User: The target is a bacterial HicB family antitoxin: MKFEDYPINLTPIPGEEGGGYMVTVPDLPGCLADGDTIEHAIEEAQDAFRAWIMAEQEDKGSVPAPRTYSGQFVQRIPKTLHARLAMRAASEGISLNQLAATFLTEGLARHPEQKFDD

The starting minibinder has 78 residues: MTAAELEEFLSALGISAERVLAIAKKSLGGKYSKEELIETVQLLMILARRKAKDQGASKEIINAIFKLTKKIIEEIFK

A model of the two together, with the target as the first chain:
């Protein structure tokens, strides 16, 4: 199972609680991470995912399967990111969904599979 | 982090799932959904994880936080 196979929630942490962003994985209870930027929080979530999987495998001998992929997922994003996406989509004359799908596709293309050489 | 600080932190986290739930419920007030409770617990556990990392906690302590979080969320779904 790969991290990309699981839906994630991205939620801003209130400033009085230290700010930044947290990532949770609804299908993997307790798989949590945070970071000072969205990119950092997602990177931390990948590390948390690996640790979660190892612990679950040790504890139960199996790992929960991710939900089936309909092409839809629910994500909470920071208000500022949402506004930036909405304003950009309006200026380009396309829907927010179309712009987001384009950026996600380009992101996967620009950031090929990361190799972890030990 | 010293061994004493480690033991104190684990003792505070290990008091019980019920105590973490009680703190979360108090933060939410009267009525709340299971989803609101889960979100609140997740935030509390993220803050605990930050504090543990800030204090130099070992991977074992971070794993203990993860296991407690898993247990609490499972209790909410009962």

Where do they meet?

Reply: Every structure and binding effect described here is a computational prediction, not a measurement. Binder helix 3 lies across the target's strands, covering Met22, Thr24 and Leu32 to Asp34, and reaches the acidic Glu17 and Glu44. Binder helix 4 rests against the target's Pro29–Gly30 loop and its helical Trp52.

User: What does R50H/K70Y do in the first round?

Reply: Binder Arg50, on helix 3, forms a salt bridge with target Asp34 and hydrogen-bonds to the backbone of Glu17 and Gly19. Binder Lys70, on helix 4, touches target Pro29 and Trp52 and pairs with Glu56. The result is a large predicted loss, so the start stays. The variant cannot be placed reliably on the target, leaving its contacts and each swap's share unknown.

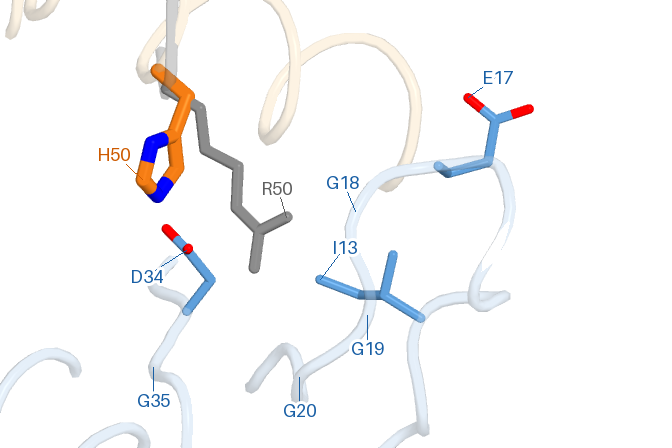
R50H, overlaid on the earlier pose near target Glu17, Gly19 and Asp34, with the old side chain gray, the new one orange and target residues blue. The close-ups each come from a single predicted structure, whose polar contacts are dashed; some don't hold up in repeat predictions, and the text doesn't count them.

User: What about S27R/F66R?

Reply: Binder Ser27, on helix 2, has no steady contact, while Phe66, on helix 4, lies against target Gly30, Trp52 and Ala55. The pair is predicted to stabilize the complex and becomes the best design so far. Arg27 forms a salt bridge with target Glu17 and Arg66 touches Trp52, although binder Arg50 loses its bond to Glu17's backbone. Added positive charge plausibly suits this acidic site, but either swap could be responsible.

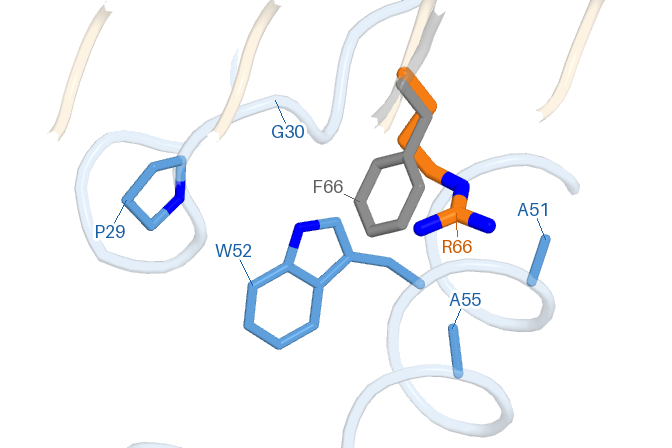
F66R beside target Gly30, Trp52 and Ala55.

User: And R49I on top of that?

Reply: Binder Arg49, on helix 3, touches target Ala33 and forms salt bridges with Asp34 and Glu44. Replacing it brings a large predicted gain, and the swap is kept. Ile49 only grazes target Leu32, but binder Arg66 leaves Trp52 to hydrogen-bond with Leu32's backbone and rest against Ala48. The benefit may be indirect: removing a long, charged side chain could let Arg66 settle there.

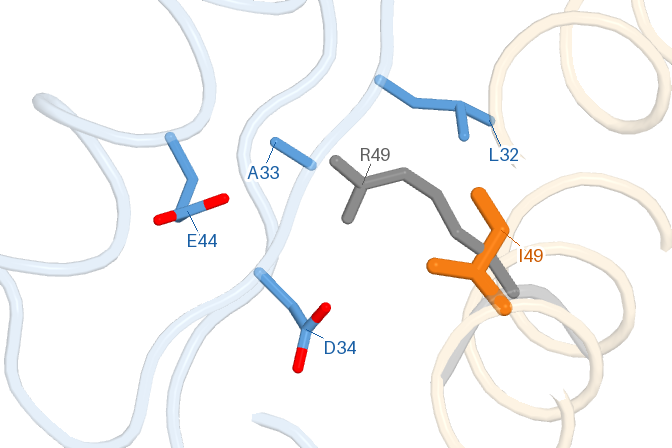
R49I with target Leu32, Ala33, Asp34 and Glu44.

User: How does A17E/A22K fare?

Reply: Both alanines sit on binder helix 2 without steady target contacts. Predicted binding is essentially unchanged, and the swaps are dropped. Neither new charge finds a partner on the target.

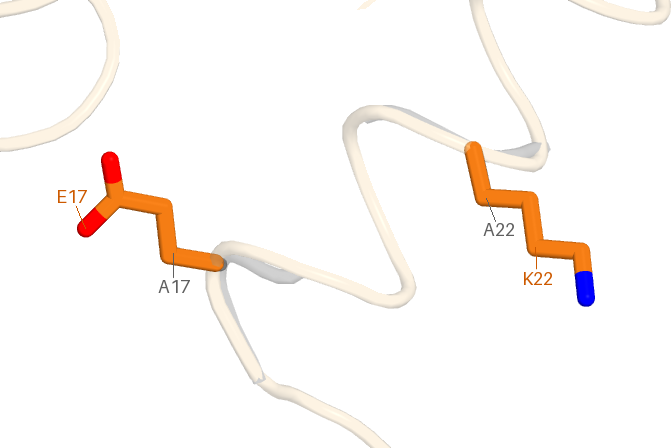
A17E/A22K, with no target residue close enough to draw.

User: What happens with R66K?

Reply: Binder Arg66 bonds to target Leu32's backbone and touches Ala48. Lysine is predicted to destabilize the complex, so arginine stays. Lys66 retains the hydrogen bond but misses Ala48, and binder Lys53 loses its salt bridge to target Glu44. Charge alone seems insufficient; arginine's broad, flat tip may allow bonding and packing together.

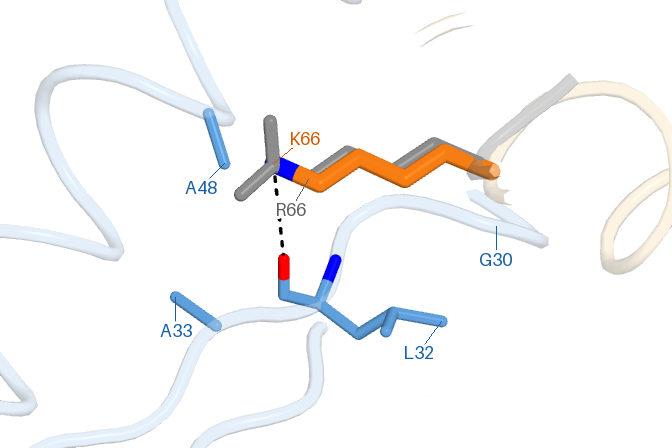
R66K near target Leu32 and Ala48.

User: And R50M/K70W?

Reply: In the best design so far, binder Arg50 holds target Asp34 and the backbone of both Glu17 and Gly19, while Lys70 meets Pro29, Trp52 and Glu56. The predicted loss is large, and neither swap is kept. Met50 touches target Ile13, Gly18 and Asp34, and Trp70 spreads over Leu28 to Gly30 and Trp52. This packing apparently cannot replace the original polar contacts, even with new salt bridges elsewhere.

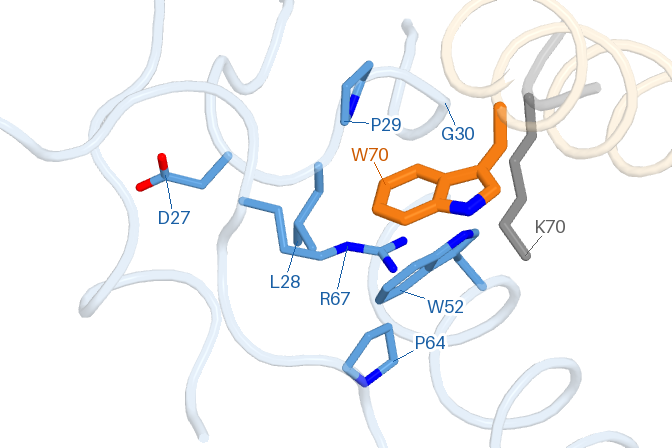
K70W among target Leu28, Pro29, Gly30 and Trp52.

User: What does S58D do?

Reply: Ser58 lies in a binder loop with no lasting target contact. The prediction is neutral, so serine stays. Aspartate does not engage the target either.

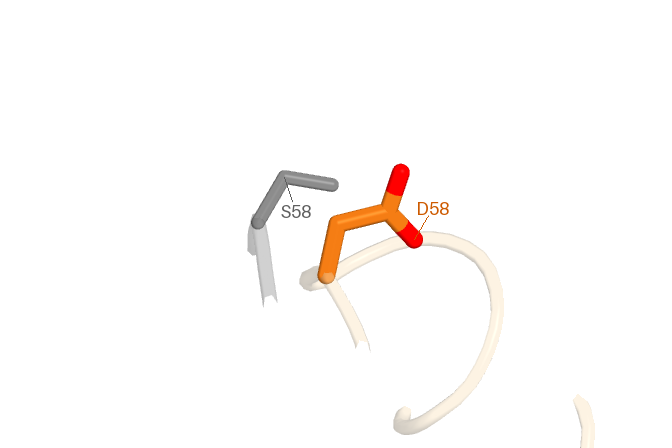
S58D, with no target residue within drawing range.

User: How about R50W?

Reply: This removes binder Arg50's links to target Glu17, Gly19 and Asp34. It is predicted to destabilize the complex and is set aside. Trp50 merely brushes Asp34. As a lone swap, it suggests that arginine's charge and hydrogen bond donors matter here more than bulk.

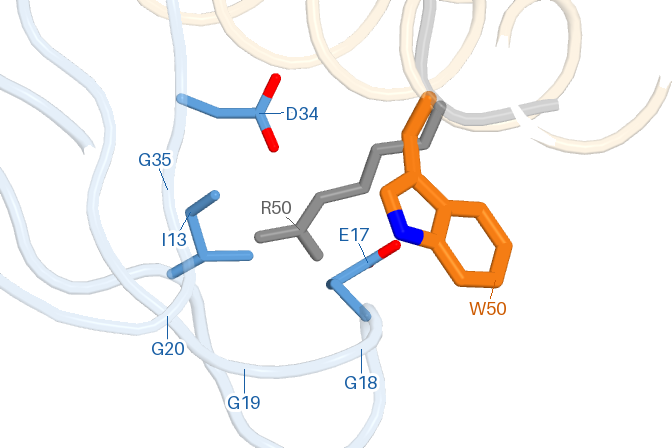
R50W near target Glu17, Gly19 and Asp34.

User: What comes of Q42M/E74D?

Reply: Binder Gln42, on helix 3, lies against target Thr24 and Leu32, and Glu74, on helix 4, now only just reaches target Lys60. A predicted loss follows, so both remain. Met42 has the same neighbors as glutamine, while Asp74 skims target Pro29. These small contact changes do not explain the result.

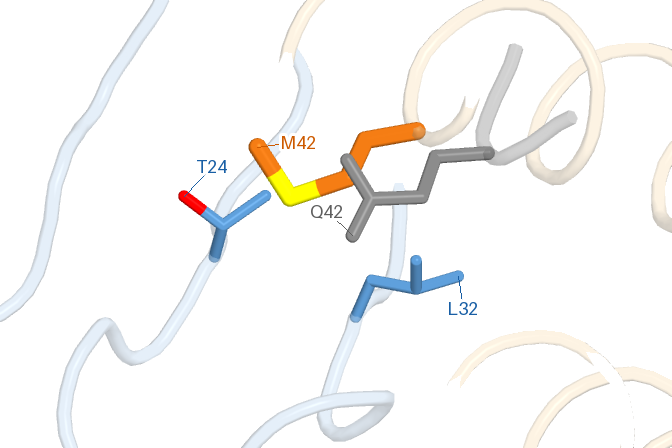
Q42M beside target Thr24 and Leu32.

User: And D54A?

Reply: Asp54 is on binder helix 3 but has no steady target partner. The complex is predicted to be about as stable as before, and the swap is not kept. Ala54 also lacks contacts, so this charge seems to matter little.

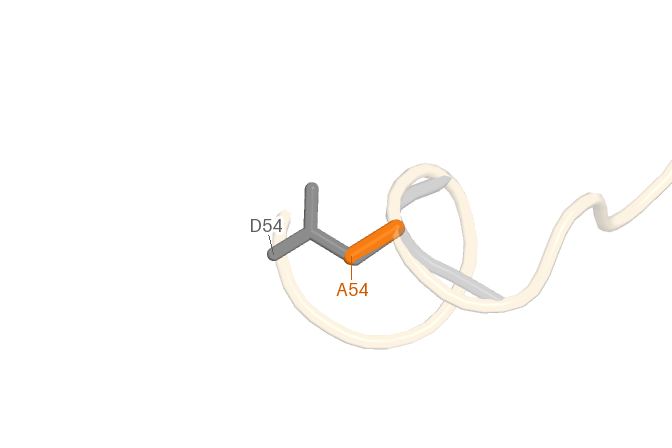
D54A, with no target residue near enough to show.

User: What does the round with R66I show?

Reply: Binder Arg66 engages target Ala48 and the backbone of Leu32. Isoleucine gives a large predicted loss and is rejected. It touches Ala48 and Trp52, but its side chain cannot donate a hydrogen bond, and binder Lys70 slips off target Pro29. Losing the backbone bond probably contributes, since lysine retains it and costs less.

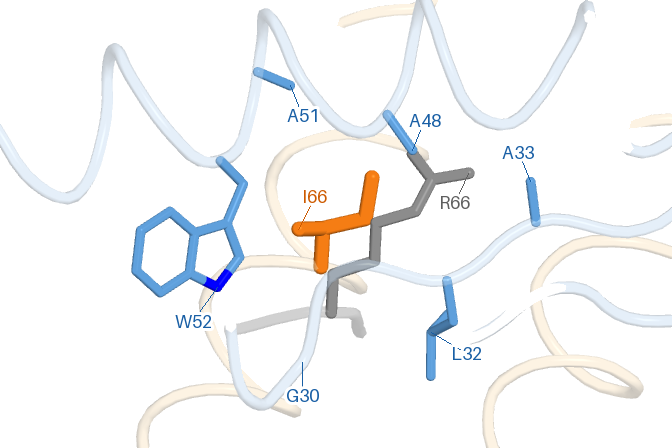
R66I with target Leu32, Ala48 and Trp52.

User: How does L47N/R50I do?

Reply: On binder helix 3, Leu47 touches target Glu17, and Arg50 links Asp34 with the Glu17 and Gly19 backbone. Together the swaps are predicted to destabilize the complex, so neither carries forward. Asn47 bonds to Glu17's backbone and Ile50 rests on Asp34, which now pairs with binder Lys53. These contacts likely replace only part of what arginine supplies.

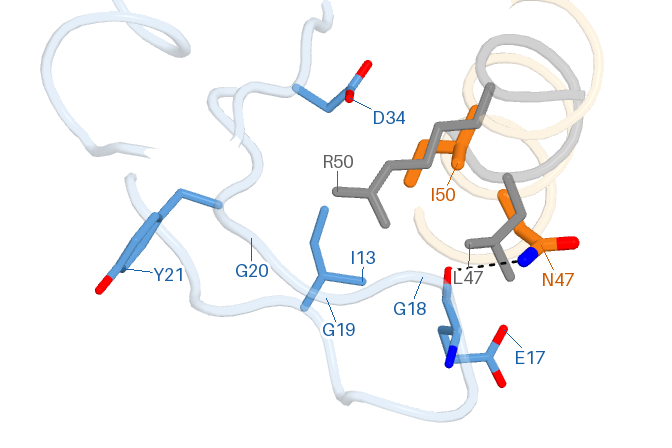
L47N/R50I near target Ile13, Glu17, Gly19 and Asp34.

User: What about F9R/F77R?

Reply: Neither binder Phe9, on helix 1, nor Phe77, on helix 4, contacts the target steadily. The pair yields a predicted gain and joins the best design so far. Arg9 finds no partner, and Arg77 lightly brushes target Pro26 and Pro29. Attraction to the acidic target might help, but the contacts offer little explanation.

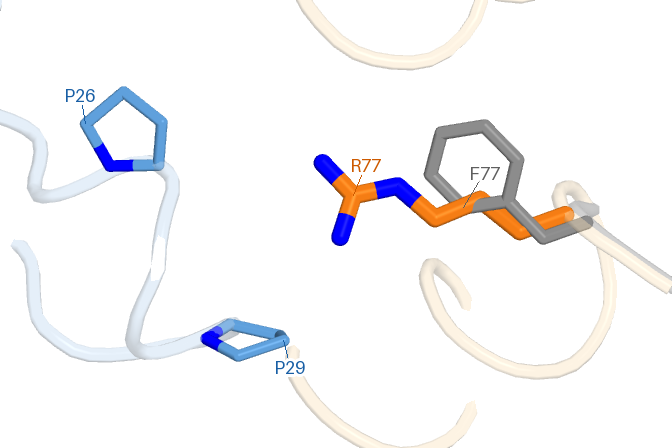
F77R near target Pro26 and Pro29, with the old binder overlaid on the new pose.

User: And K25R/R66Y?

Reply: Binder Lys25, on helix 2, grazes target Asp118, while Arg66 holds Leu32's backbone and touches Ala48. This round ends in a predicted loss, and both swaps are dropped. Arg25 has no steady contact, and Tyr66 leans on Leu32 without the hydrogen bond. Earlier rounds make position 66 the likelier cause.

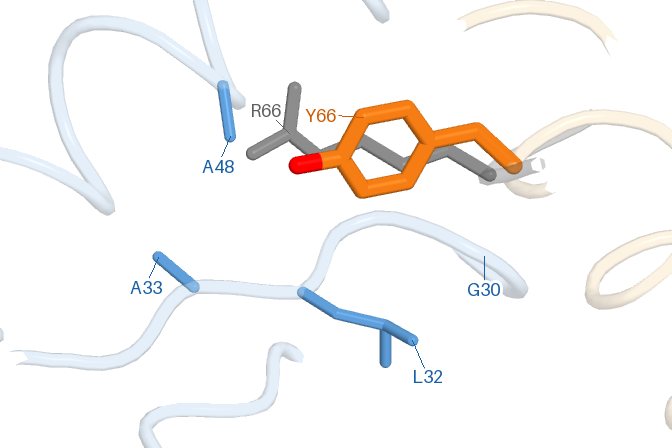
R66Y beside target Leu32 and Ala48.

User: What is the effect of K70Q/E74H?

Reply: Binder Lys70 touches target Pro29 and Trp52 and pairs with Glu56, but sits near the like-charged Lys60, which binder Glu74 skims. Neither gain nor loss is predicted, so the design stands. Gln70 preserves the packing and hydrogen-bonds to Glu56, while His74 has no steady contact. A slender, neutral polar side chain may therefore suffice at 70.

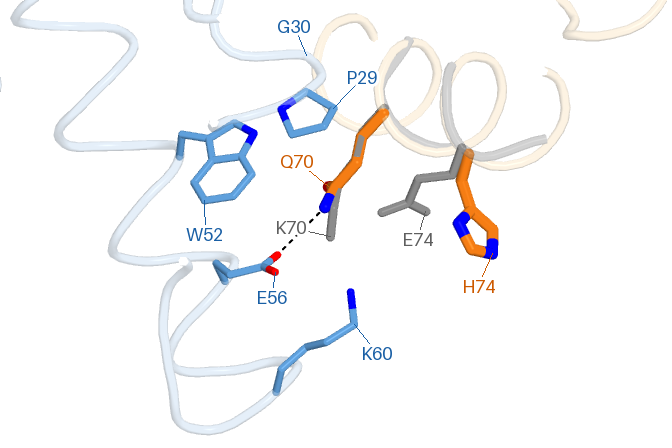
K70Q/E74H with target Pro29, Trp52, Glu56 and Lys60.

User: And I49L/K70Y?

Reply: Binder Ile49 grazes target Leu32, and Lys70 meets Pro29, Trp52 and Glu56. The combination is predicted to destabilize the complex and is not adopted. Leu49 still grazes Leu32, while Tyr70 keeps the packing and hydrogen-bonds to target Glu56 and Lys60. Binder Gln42 loses touch with Leu32, hinting at a shifted fit, though neither swap can be singled out.

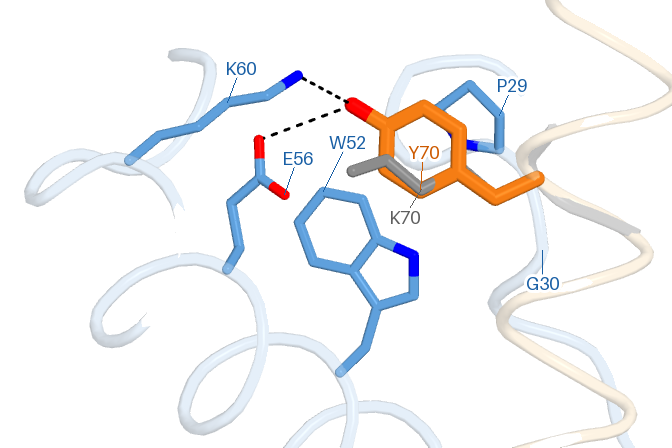
K70Y near target Pro29, Trp52, Glu56 and Lys60.

User: Which design is best overall?

Reply: The one carrying F9R/S27R/R49I/F66R/F77R, a large predicted gain over the start: MTAAELEERLSALGISAERVLAIAKKRLGGKYSKEELIETVQLLMILAIRKAKDQGASKEIINAIRKLTKKIIEEIRK

Its confidently modelled interface also includes the binder's Gly30 to Tyr32 loop, which forms backbone hydrogen bonds with target Phe116 and Asp118.

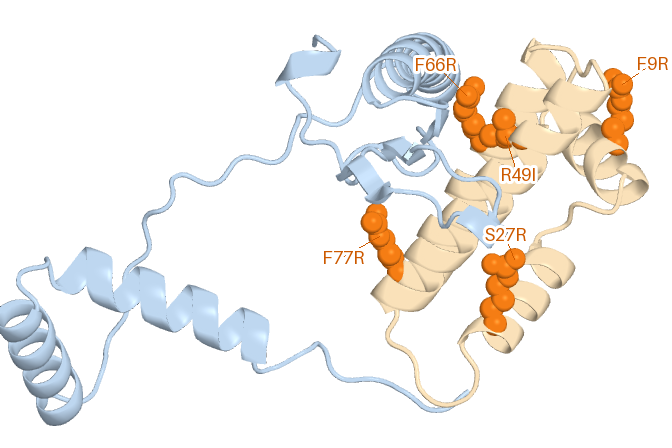
The whole final complex, with the target pale blue, the binder pale orange and side chains that differ from the start as orange spheres.

User: So what does this target want from a binder?

Reply: The predictions favor arginine at binder positions 50 and 66, where it can hydrogen-bond to the target's backbone while also pairing with Asp34 or resting against Ala48, respectively. At 49 they prefer isoleucine to arginine, despite the salt bridges given up.

Nonpolar binder residues supply packing: Leu43 on target Ile13, Ile46 across the strands, and Ile73 on Pro29. Binder Arg27 and Lys53 meet target Glu17 and Glu44 with positive charge. Position 70 appears to suit lysine or glutamine against target Pro29 and Trp52, and arginines at 9 and 77 are favored as a pair.

The predictions argue against trading Arg50 or Arg66 for hydrophobic or aromatic side chains, and even lysine falls short at 66. Aromatics at 70 look doubtful, though they appear only alongside other swaps. Charge changes at binder positions 17, 22, 54 and 58 offer no predicted benefit.